The starting design is an antibody Fv set against a VbhA antitoxin domain-containing protein from Actinomycetes. It lies along a helical stretch of the target, with both chains contributing.

Target sequence: MNTEPSYADLFAGLTIAQKWNVHNNIASHVLDGWAPDRDDIADLTALERGDIDGDEYVRRGLARVDARFPDA

Starting design: VH: QVQLQQSGPGLVKPSQTLSLTCGISGDSGSGFWTALNWLRQSPSRGLEWLGRTLKDSDWDNDYAVSMKSRITINPDTSRNQFSLQLNSVTPEDTAVYYCARVALRLNPSDKTYEYVWGRGTLVTVSS VL: QSVLTQPPSASGTPGQRVTISCSGSSSNIGSNGVNWYQQVPGKPPKLLIYYNNYRASGVSDRFSGSKSGTSASLAISGLQSEDEADYYCEAYDSSLEADVFGGGTKLTVL

Predicted complex (target, then binder):
């Protein structure tokens, strides 16, 4: 029984303002029905930190969709 | 449903410290993210955000620049409450003080985004 | 001076549609979601709309929000006497690193 996963490690090194940016991004998408997993949150925090750019962020997201629906 | 109960004195003398407490009941958990805010409202200034303490793993404080030198917000998870201390008050700090809790959950539901206000506490700063 | 600009008053008659504007900048409304609150005299603010256009739980579909550029709008359709209240907009301001509010709009139902 796991009721509350921790994502604290993914936010390491972010400022309060950067955390708010990630928070707002996640909130807007969850309200549209997106249920992010840990990889989604990791990519968002990496993007916000500057570890990856927007093209890499999109590429990673598309790779996850392809892996989930290979026959479609 | 989450409810907030505010307590604290309604009269404070100039130069003293204003201390308020906000209790939280009906809490269904922290969710992905929880922010515990203090705000105030007066006829001359309108609604004013003072600061928050927020939890995504530990509590981080985020204070309005104008208040940073005088404000402290403390969570107390053992009592399910949080507090405001505002030092060195003047009559310009007279206002209705509100606590507010916002939480985000990752699972879609009618509780995905909860934003609840306390009823307010009028604090008058006067000698 | 409020960081976000609202008209100080608005009015309508029962059944009409009223809109309330909120003007900001690129550092607040232009980049961040907008919340709307209703405040009945003597009560705390109550959340109506969050993240531009989502209704809070229990809020009538007569209330709707929208955003364009650095401006936001709250619309109230089918106006009712109980809608008479003060209405505030709010957004996070990335430059100030703070939540900022409009000065409020007093809605009168005639």
């Amino acid at each position: 029984m796991n009721t509350e996963p921790s994502y604290a490690d993914l936010f390491a090194g972010l400022t309060i303002a950067q955390k708010w940016n990630v928070h707002n991004n996640i909130a807007s998408h969850v309200l549209d029905g997106w249920a992010p997993d840990r990889d989604d949150i990791a990519d968002l925090t990496a993007l916000e930190r500057g570890d990856i750019d927007g093209d890499e962020y999109v590429r990673r997201g598309l790779a996850r969709v392809d892996a989930r629906f290979p026959d479609a | 449903q989450v409810q907030l109960q505010q307590s604290g004195p309604g009269l404070v003398k100039p130069s003293q410290t204003l201390s308020l407490t906000c209790g939280i009941s009906g809490d269904s958990g922290s969710g992905f993210w929880t922010a515990l805010n203090w705000l105030r409202q007066s006829p001359s200034r309108g609604l004013e955000w003072l600061g928050r303490t927020l939890k995504d793993s530990d509590w981080d404080n985020d204070y309005a620049v104008s208040m940073k030198s005088r404000i402290t917000i403390n969570p107390d998870t053992s009592r399910n409450q949080f507090s405001l201390q505002l030092n060195s008050v003047t009559p310009e700090d007279t206002a209705v003080y509100y606590c507010a809790r916002v939480a985000l959950r990752l699972n879609p539901s009618d509780k995905t985004y909860e934003y609840v206000w306390g009823r307010g506490t009028l604090v008058t700063v006067s000698s | 001076q409020s960081v976000l600009t609202q008209p100080p008053s608005a009015s309508g008659t029962p059944g009409q549609r009223v809109t309330i504007s909120c003007s900001g900048s690129s550092s607040n409304i232009g980049s961040n979601g907008v919340n709307w609150y209703q405040q009945v005299p003597g009560k705390p603010p109550k959340l109506l709309i969050y993240y531009n256009n989502y209704r809070a739980s229990g809020v009538s579909d007569r209330f709707s929000g929208s955003k364009s550029g650095t401006s936001a709008s709250l619309a109230i359709s089918g106006l009712q006497s109980e809608d008479e209240a003060d209405y505030y907009c709010e957004a996070y301001d990335s430059s100030l690193e703070a939540d900022v509010f409009g000065g409020g709009t007093k809605l009168t139902v005639l």

Numbering runs sequentially along each chain rather than by an antibody scheme. Binder residues are labelled heavy or light, and all others belong to the target. Every structure and effect described here comes from computation, with no experimental measurement.

Target Trp20 is surrounded by heavy Trp33, Arg52 and Leu54 and light Tyr92. Heavy Phe32 rests against a hydrophobic patch of Tyr7, Phe11, Ile26 and Ile41, while heavy Asp56 and Asp60 form salt bridges with Lys19. Farther along the helix, light Tyr50, Tyr51 and Tyr54 gather around Leu31. Each mutant is compared with the parent sequence, meaning the best design so far, which changes only when a mutant improves on it.

The first mutant combines heavy F32G + L54V + L104I with light Y54E, and the predicted effect is strongly negative. It cannot be placed reliably on the target, so only the old contacts offer clues. Glycine removes the CDR-H1 ring from the hydrophobic patch, and valine shortens a side chain touching Trp20. Light Glu54 puts a negative charge where tyrosine hydrogen-bonded to Asp32. Any of these could contribute.

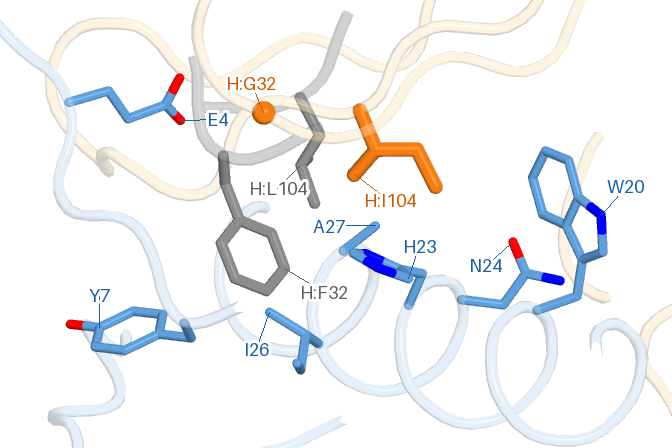
Heavy L104I and F32G near target Tyr7, Ile26 and Ala27, with old side chains gray, new ones orange and target residues blue. Throughout, dashed lines are the polar contacts of just the one model drawn; the discussion ignores those that don't recur across predictions.

With heavy G31R + F32I + L104N + L106W, the predicted effect is negative. Again the binding geometry is uncertain. The mutant gives up the aromatic ring at heavy 32, makes the contact with Ala27 polar, and enlarges the CDR-H3 leucine that lay against Tyr7 and Pro36. These possible costs cannot be separated.

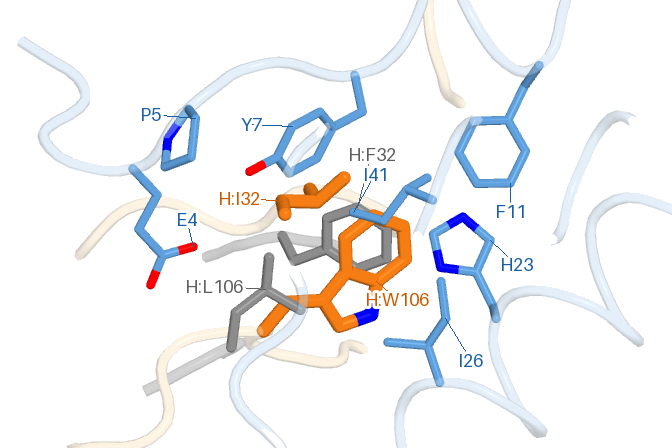
Heavy L106W and F32I with target Tyr7, Phe11, Ile26 and Ile41.

Pairing heavy R52N with light Y50W has a negative predicted effect. The original residues touch Trp20 and Leu31, respectively. Asparagine may be too short for the first contact, or tryptophan too bulky for the second, but no dependable model emerges to settle it.

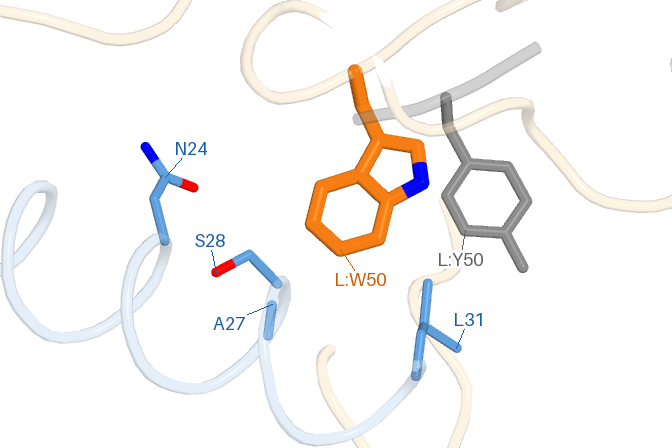
Light Y50W beside target Asn24, Ala27, Ser28 and Leu31.

For heavy F32Y + light Y50L, the predicted effect is strongly positive, and this mutant becomes the parent sequence. The binder shifts on the target. Heavy Tyr32 keeps the Tyr7 contact, now meets Glu4 and Pro5, and hydrogen-bonds to His23, which a phenylalanine side chain cannot do. Light Leu50, in the framework, reaches Ala27 and Ser28 as well as Leu31.

Heavy Trp33 also gains a hydrogen bond to His23, and heavy Leu104 meets Ile26 and Val30. The heavy Asp60 salt bridge and the light Tyr54 hydrogen bond disappear. A closer fit along the helix seems to outweigh those losses, though the credit belongs to the pair of swaps.

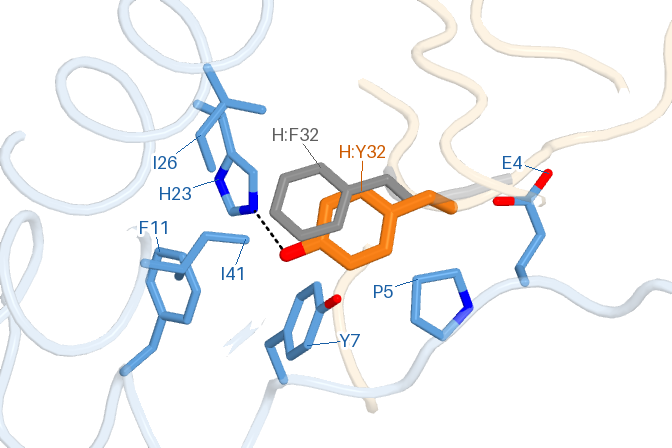
Heavy F32Y with target Glu4, Pro5, Tyr7 and His23.

Heavy N107Y + P108T + T112M with light D99V gives a large negative predicted effect. In CDR-H3, heavy Tyr107 preserves the backbone hydrogen bond to Glu4 but loses asparagine's side-chain bond, and heavy Thr108 gives up proline's contact with Asn2. Heavy Met112 reaches Val30, while light Val99 makes no lasting contact. A looser hold on the target's N-terminal loop is a plausible cause.

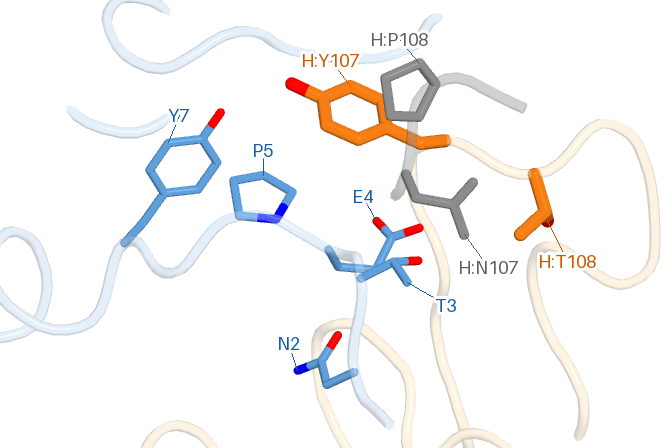
Heavy N107Y and P108T alongside target Asn2, Thr3, Glu4 and Pro5.

When heavy D56Q joins light L50M + S57L + Y92F, the predicted effect is strongly negative. Neutral heavy Gln56 exchanges the Lys19 salt bridge for contact with His23. Light Met50 trades Ser28 for Asn24, light Phe92 adds Trp20, and light 57 still only grazes Leu31. Heavy Tyr32 also loses Glu4 and Pro5, so the cost may be spread across the interface.

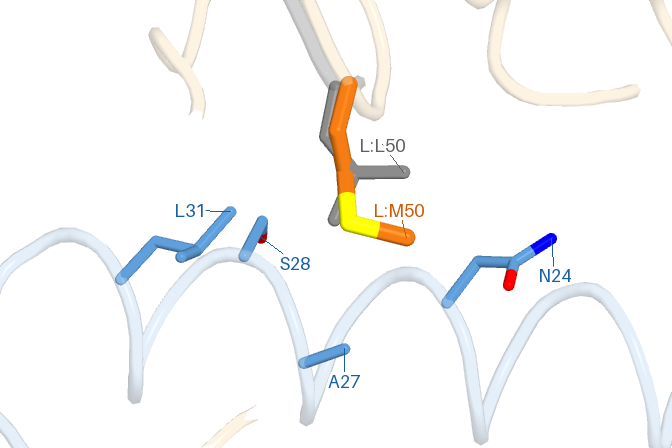
Light L50M against target Asn24, Ala27, Ser28 and Leu31.

The predicted effect of heavy W33D + D60L with light Y54V + D99E is negative by a wide margin. Heavy Asp33 still hydrogen-bonds to His23 but lacks the ring that covered it and Trp20. Heavy Leu60 leaves Ile16, and heavy Tyr32 loses its His23 bond. Light Val54 adds Leu31 and light Glu99 bonds to Trp20, but these gains apparently cannot make up for the losses.

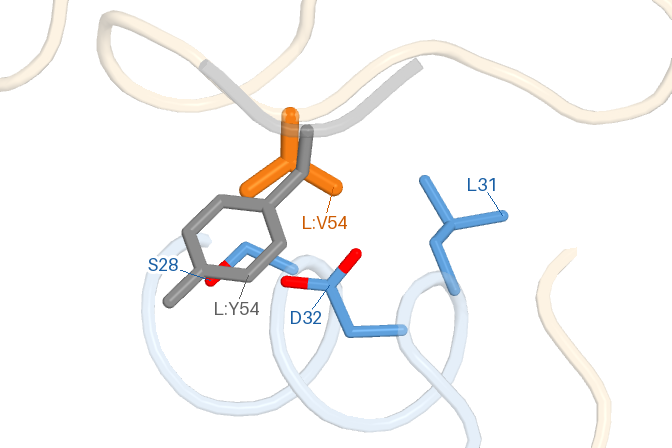
Light Y54V near target Ser28, Leu31 and Asp32.

On its own, heavy Y32H has a negative predicted effect. Histidine stays near Glu4 and Tyr7, adding Phe11 and a backbone hydrogen bond to Glu4, but it leaves Pro5 and His23. The smaller ring probably cannot span the distance from the N-terminal loop to the helix as tyrosine does.

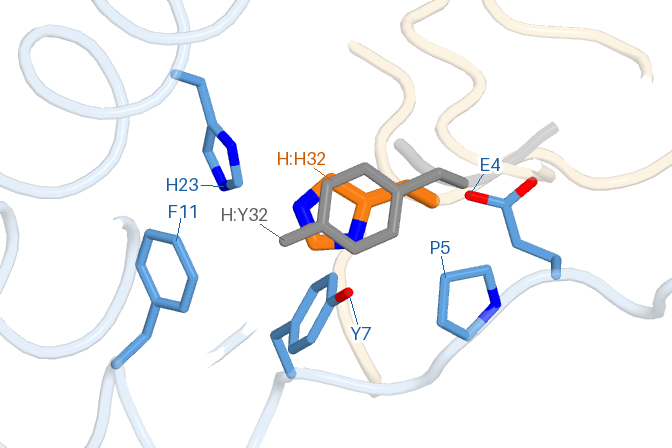
Heavy Y32H among target Glu4, Pro5, Tyr7, Phe11 and His23.

Heavy Y32W tries a larger ring, and the predicted effect is strongly negative. Tryptophan adds Phe11 and Ile26 and still touches His23, but the hydrogen bond and the Pro5 contact are gone. Heavy Leu54 also leaves Trp20. This site appears to favor tyrosine's shape and hydroxyl over extra hydrophobic surface.

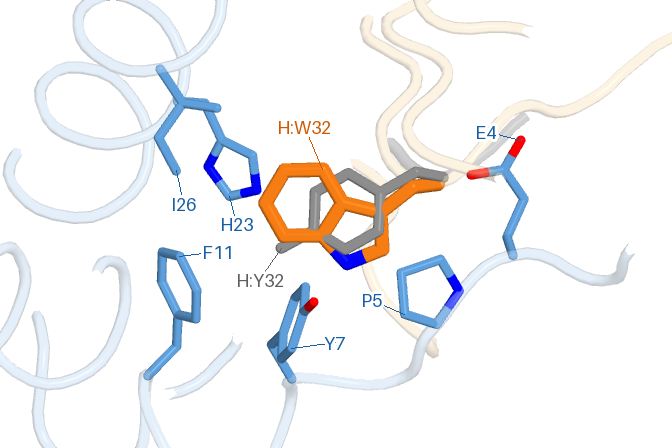
Heavy Y32W with target Tyr7, Phe11, His23 and Ile26.

A large negative predicted effect follows from heavy Y32F + N107T. Phenylalanine returns to Phe11 and Ile26, without Glu4, Pro5 or the bond to His23. Heavy Thr107 touches Glu4 but no longer hydrogen-bonds to it. The salt bridge from heavy Asp60 to Lys19 reappears, yet seems a poor exchange for these polar contacts.

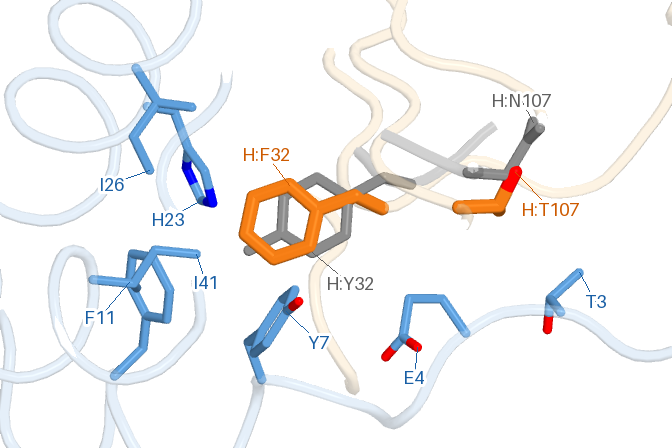
Heavy Y32F and N107T with target Glu4, Tyr7, Phe11 and His23.

For light Y54R in CDR-L2, the predicted effect is positive, and the swap enters the parent sequence. Tyrosine simply lay against Ser28 and Asp32. Arginine keeps both contacts, adds Leu31, hydrogen-bonds to the Ser28 backbone and forms a salt bridge with Asp32. Its long chain and charged tip seem well matched to this acidic end of the helix. Light Gly33 also gains a backbone bond to Asn21, although the bond from heavy Tyr32 to His23 is not seen in this model.

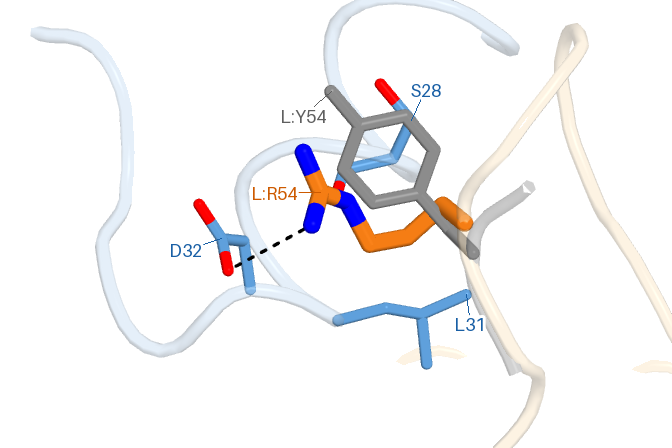
Light Y54R facing target Ser28, Leu31 and Asp32.

Heavy Y32N + W33Y + R52L + L106G produces a strongly negative predicted effect. No trustworthy arrangement of the complex is found. The replaced residues touched the N-terminal loop, Trp20, His23 and Ile26, so much of the heavy chain's contact surface changes at once and no single swap can be blamed.

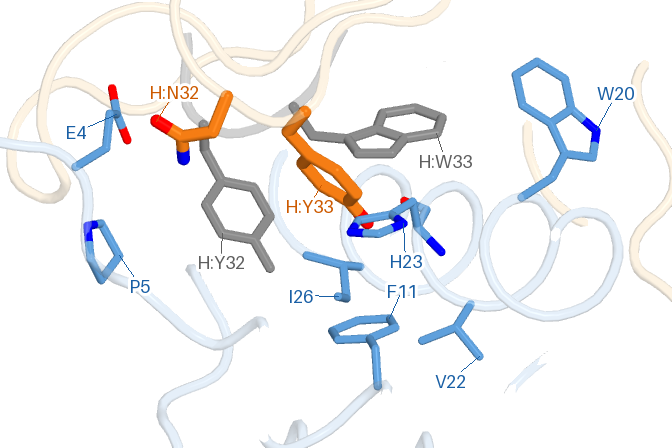
Heavy Y32N and W33Y, overlaid on the parent's pose, near target Glu4, Trp20 and His23.

With heavy Y32N + N107R, the predicted effect is negative. Heavy Arg107 forms a salt bridge with Glu4 in place of asparagine's hydrogen bonds, a sensible charge match. However, the small heavy Asn32 retains only Glu4, and heavy Trp33 moves from Trp20 toward Phe11 and Ile26. The missing tyrosine ring may cost more than the salt bridge supplies.

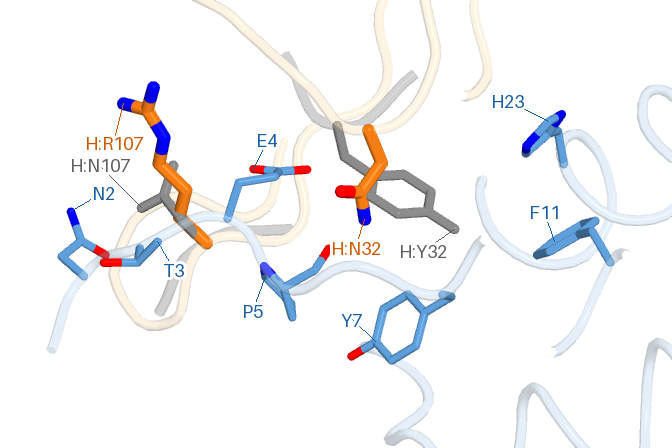
Heavy N107R and Y32N with target Asn2, Glu4, Tyr7 and His23.

The single swap heavy R52M, in CDR-H2, has a large negative predicted effect. Methionine still touches Trp20, but heavy Leu54 loses that residue and heavy Tyr32 loses Pro5. The contacts explain little of so large a drop. Arginine may stack its flat, charged group against the indole or support the neighbouring loops.

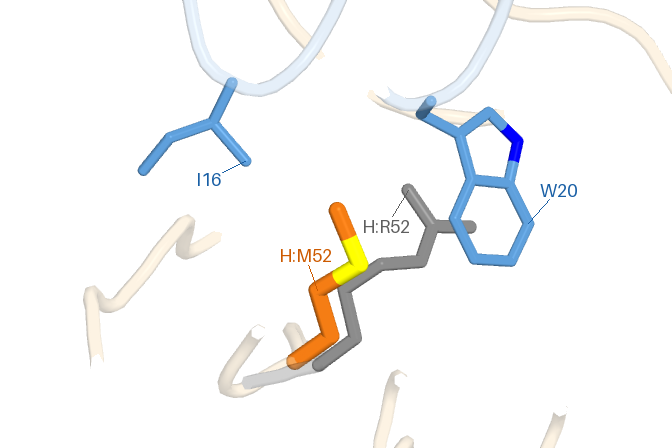
Heavy R52M beside target Ile16 and Trp20.

In heavy R52M + Y113S, the predicted effect is again strongly negative. Serine removes a CDR-H3 ring that lay across Ala27 and Leu31, and the model cannot settle on a placement. Since heavy R52M is costly alone, this says little about the serine itself.

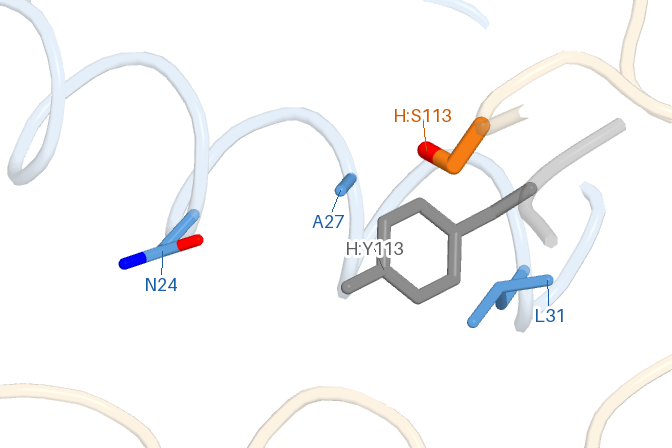
Heavy Y113S near target Asn24, Ala27 and Leu31.

Heavy W33F + N37V + L54I + N107R has a positive predicted effect, and all these swaps pass into the parent sequence. Heavy Phe33 still covers Trp20 and His23, though without a hydrogen bond. Heavy Ile54 keeps Ile16 and Trp20, and heavy Val37 has no persistent target contact.

Heavy Arg107 touches Asn2, Thr3 and Glu4, retaining the backbone bond to Glu4 and adding a salt bridge. Heavy Ser109 gains a backbone bond to Asn2. A firmer hold on this loop is a likely explanation, now that heavy Tyr32 is present too, but the arginine is never tested alone.

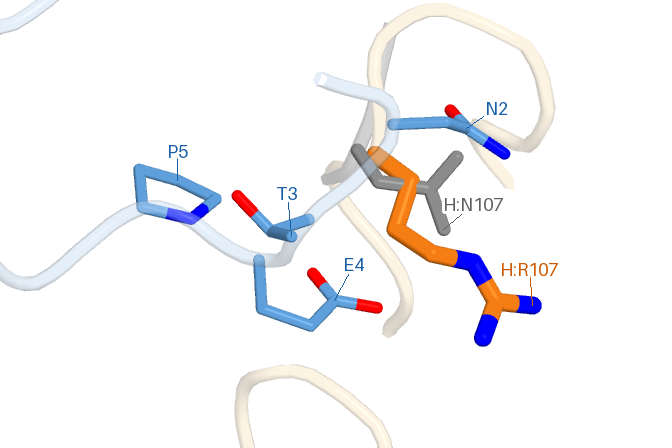
Heavy N107R along target Asn2, Thr3, Glu4 and Pro5.

Reverting with heavy Y32F + light R54Y gives a negative predicted effect. Phenylalanine gains Phe11 and a backbone bond to Glu4 but loses Pro5 and His23, to which tyrosine had regained its hydrogen bond. Light Tyr54 touches the same residues as arginine, without the Asp32 salt bridge. Both losses agree with the earlier mutants.

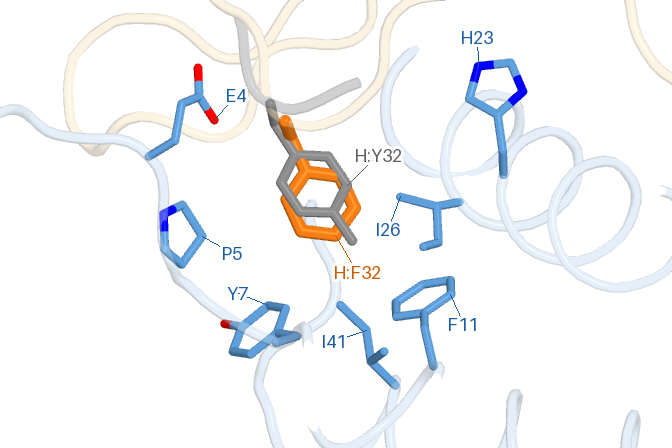
Heavy Y32F with target Glu4, Pro5, Tyr7, Phe11 and His23.

For heavy L106F, the predicted effect is strongly negative. Leucine lay against Pro5 and Ile26, with a backbone bond to Glu4. Phenylalanine keeps Ile26 and reaches Tyr7, Val30, Pro36 and Ile41, but loses Pro5 and that bond. Heavy Tyr32 also leaves Glu4 and Pro5. The larger ring seems to gain hydrophobic contact by displacing the N-terminal loop.

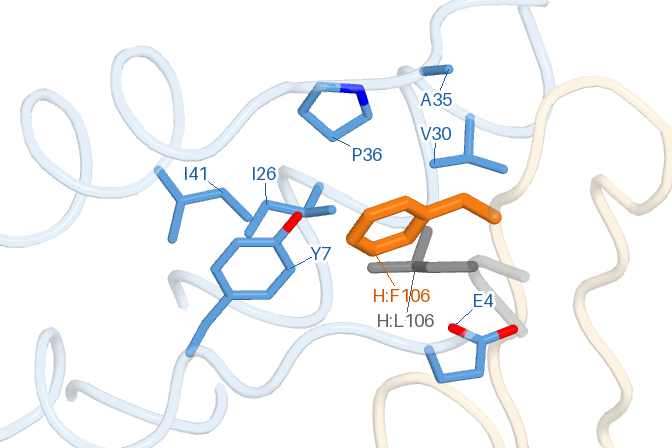
Heavy L106F among target Tyr7, Ile26, Val30, Pro36 and Ile41.

The best design carries heavy F32Y + W33F + N37V + L54I + N107R and light Y50L + Y54R. Its interface is modelled with confidence, and it is predicted to be far better than the start.

Final design: VH: QVQLQQSGPGLVKPSQTLSLTCGISGDSGSGYFTALVWLRQSPSRGLEWLGRTIKDSDWDNDYAVSMKSRITINPDTSRNQFSLQLNSVTPEDTAVYYCARVALRLRPSDKTYEYVWGRGTLVTVSS VL: QSVLTQPPSASGTPGQRVTISCSGSSSNIGSNGVNWYQQVPGKPPKLLILYNNRRASGVSDRFSGSKSGTSASLAISGLQSEDEADYYCEAYDSSLEADVFGGGTKLTVL

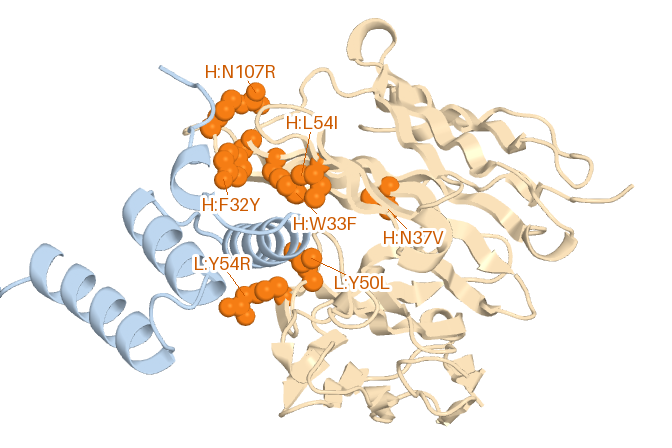
The whole final complex, with the target pale blue, the binder pale orange and side chains that differ from the start as orange spheres.

The predictions favor a binder that holds the target's N-terminal loop and its helical face together. Tyrosine at heavy 32 links Glu4, Pro5 and Tyr7 to His23, and leucine at heavy 106 lies between Pro5 and Ile26. Around Trp20, they favor arginine at heavy 52, accompanied by an aromatic ring at heavy 33 and a branched hydrophobic side chain at heavy 54. Heavy Leu104, heavy Tyr113 and light Leu50 cover the surface around Ala27, although none is tested individually. The acidic residues at either end suit arginine: light 54 for Asp32 and, less certainly, heavy 107 for Glu4.

The models argue against replacing heavy Tyr32 or Arg52 and against an aromatic ring at heavy 106. Extra hydrophobic contact with Phe11, Ile26 or Ile41 is predicted to be a poor trade when it costs the hold on Glu4, Pro5 and His23.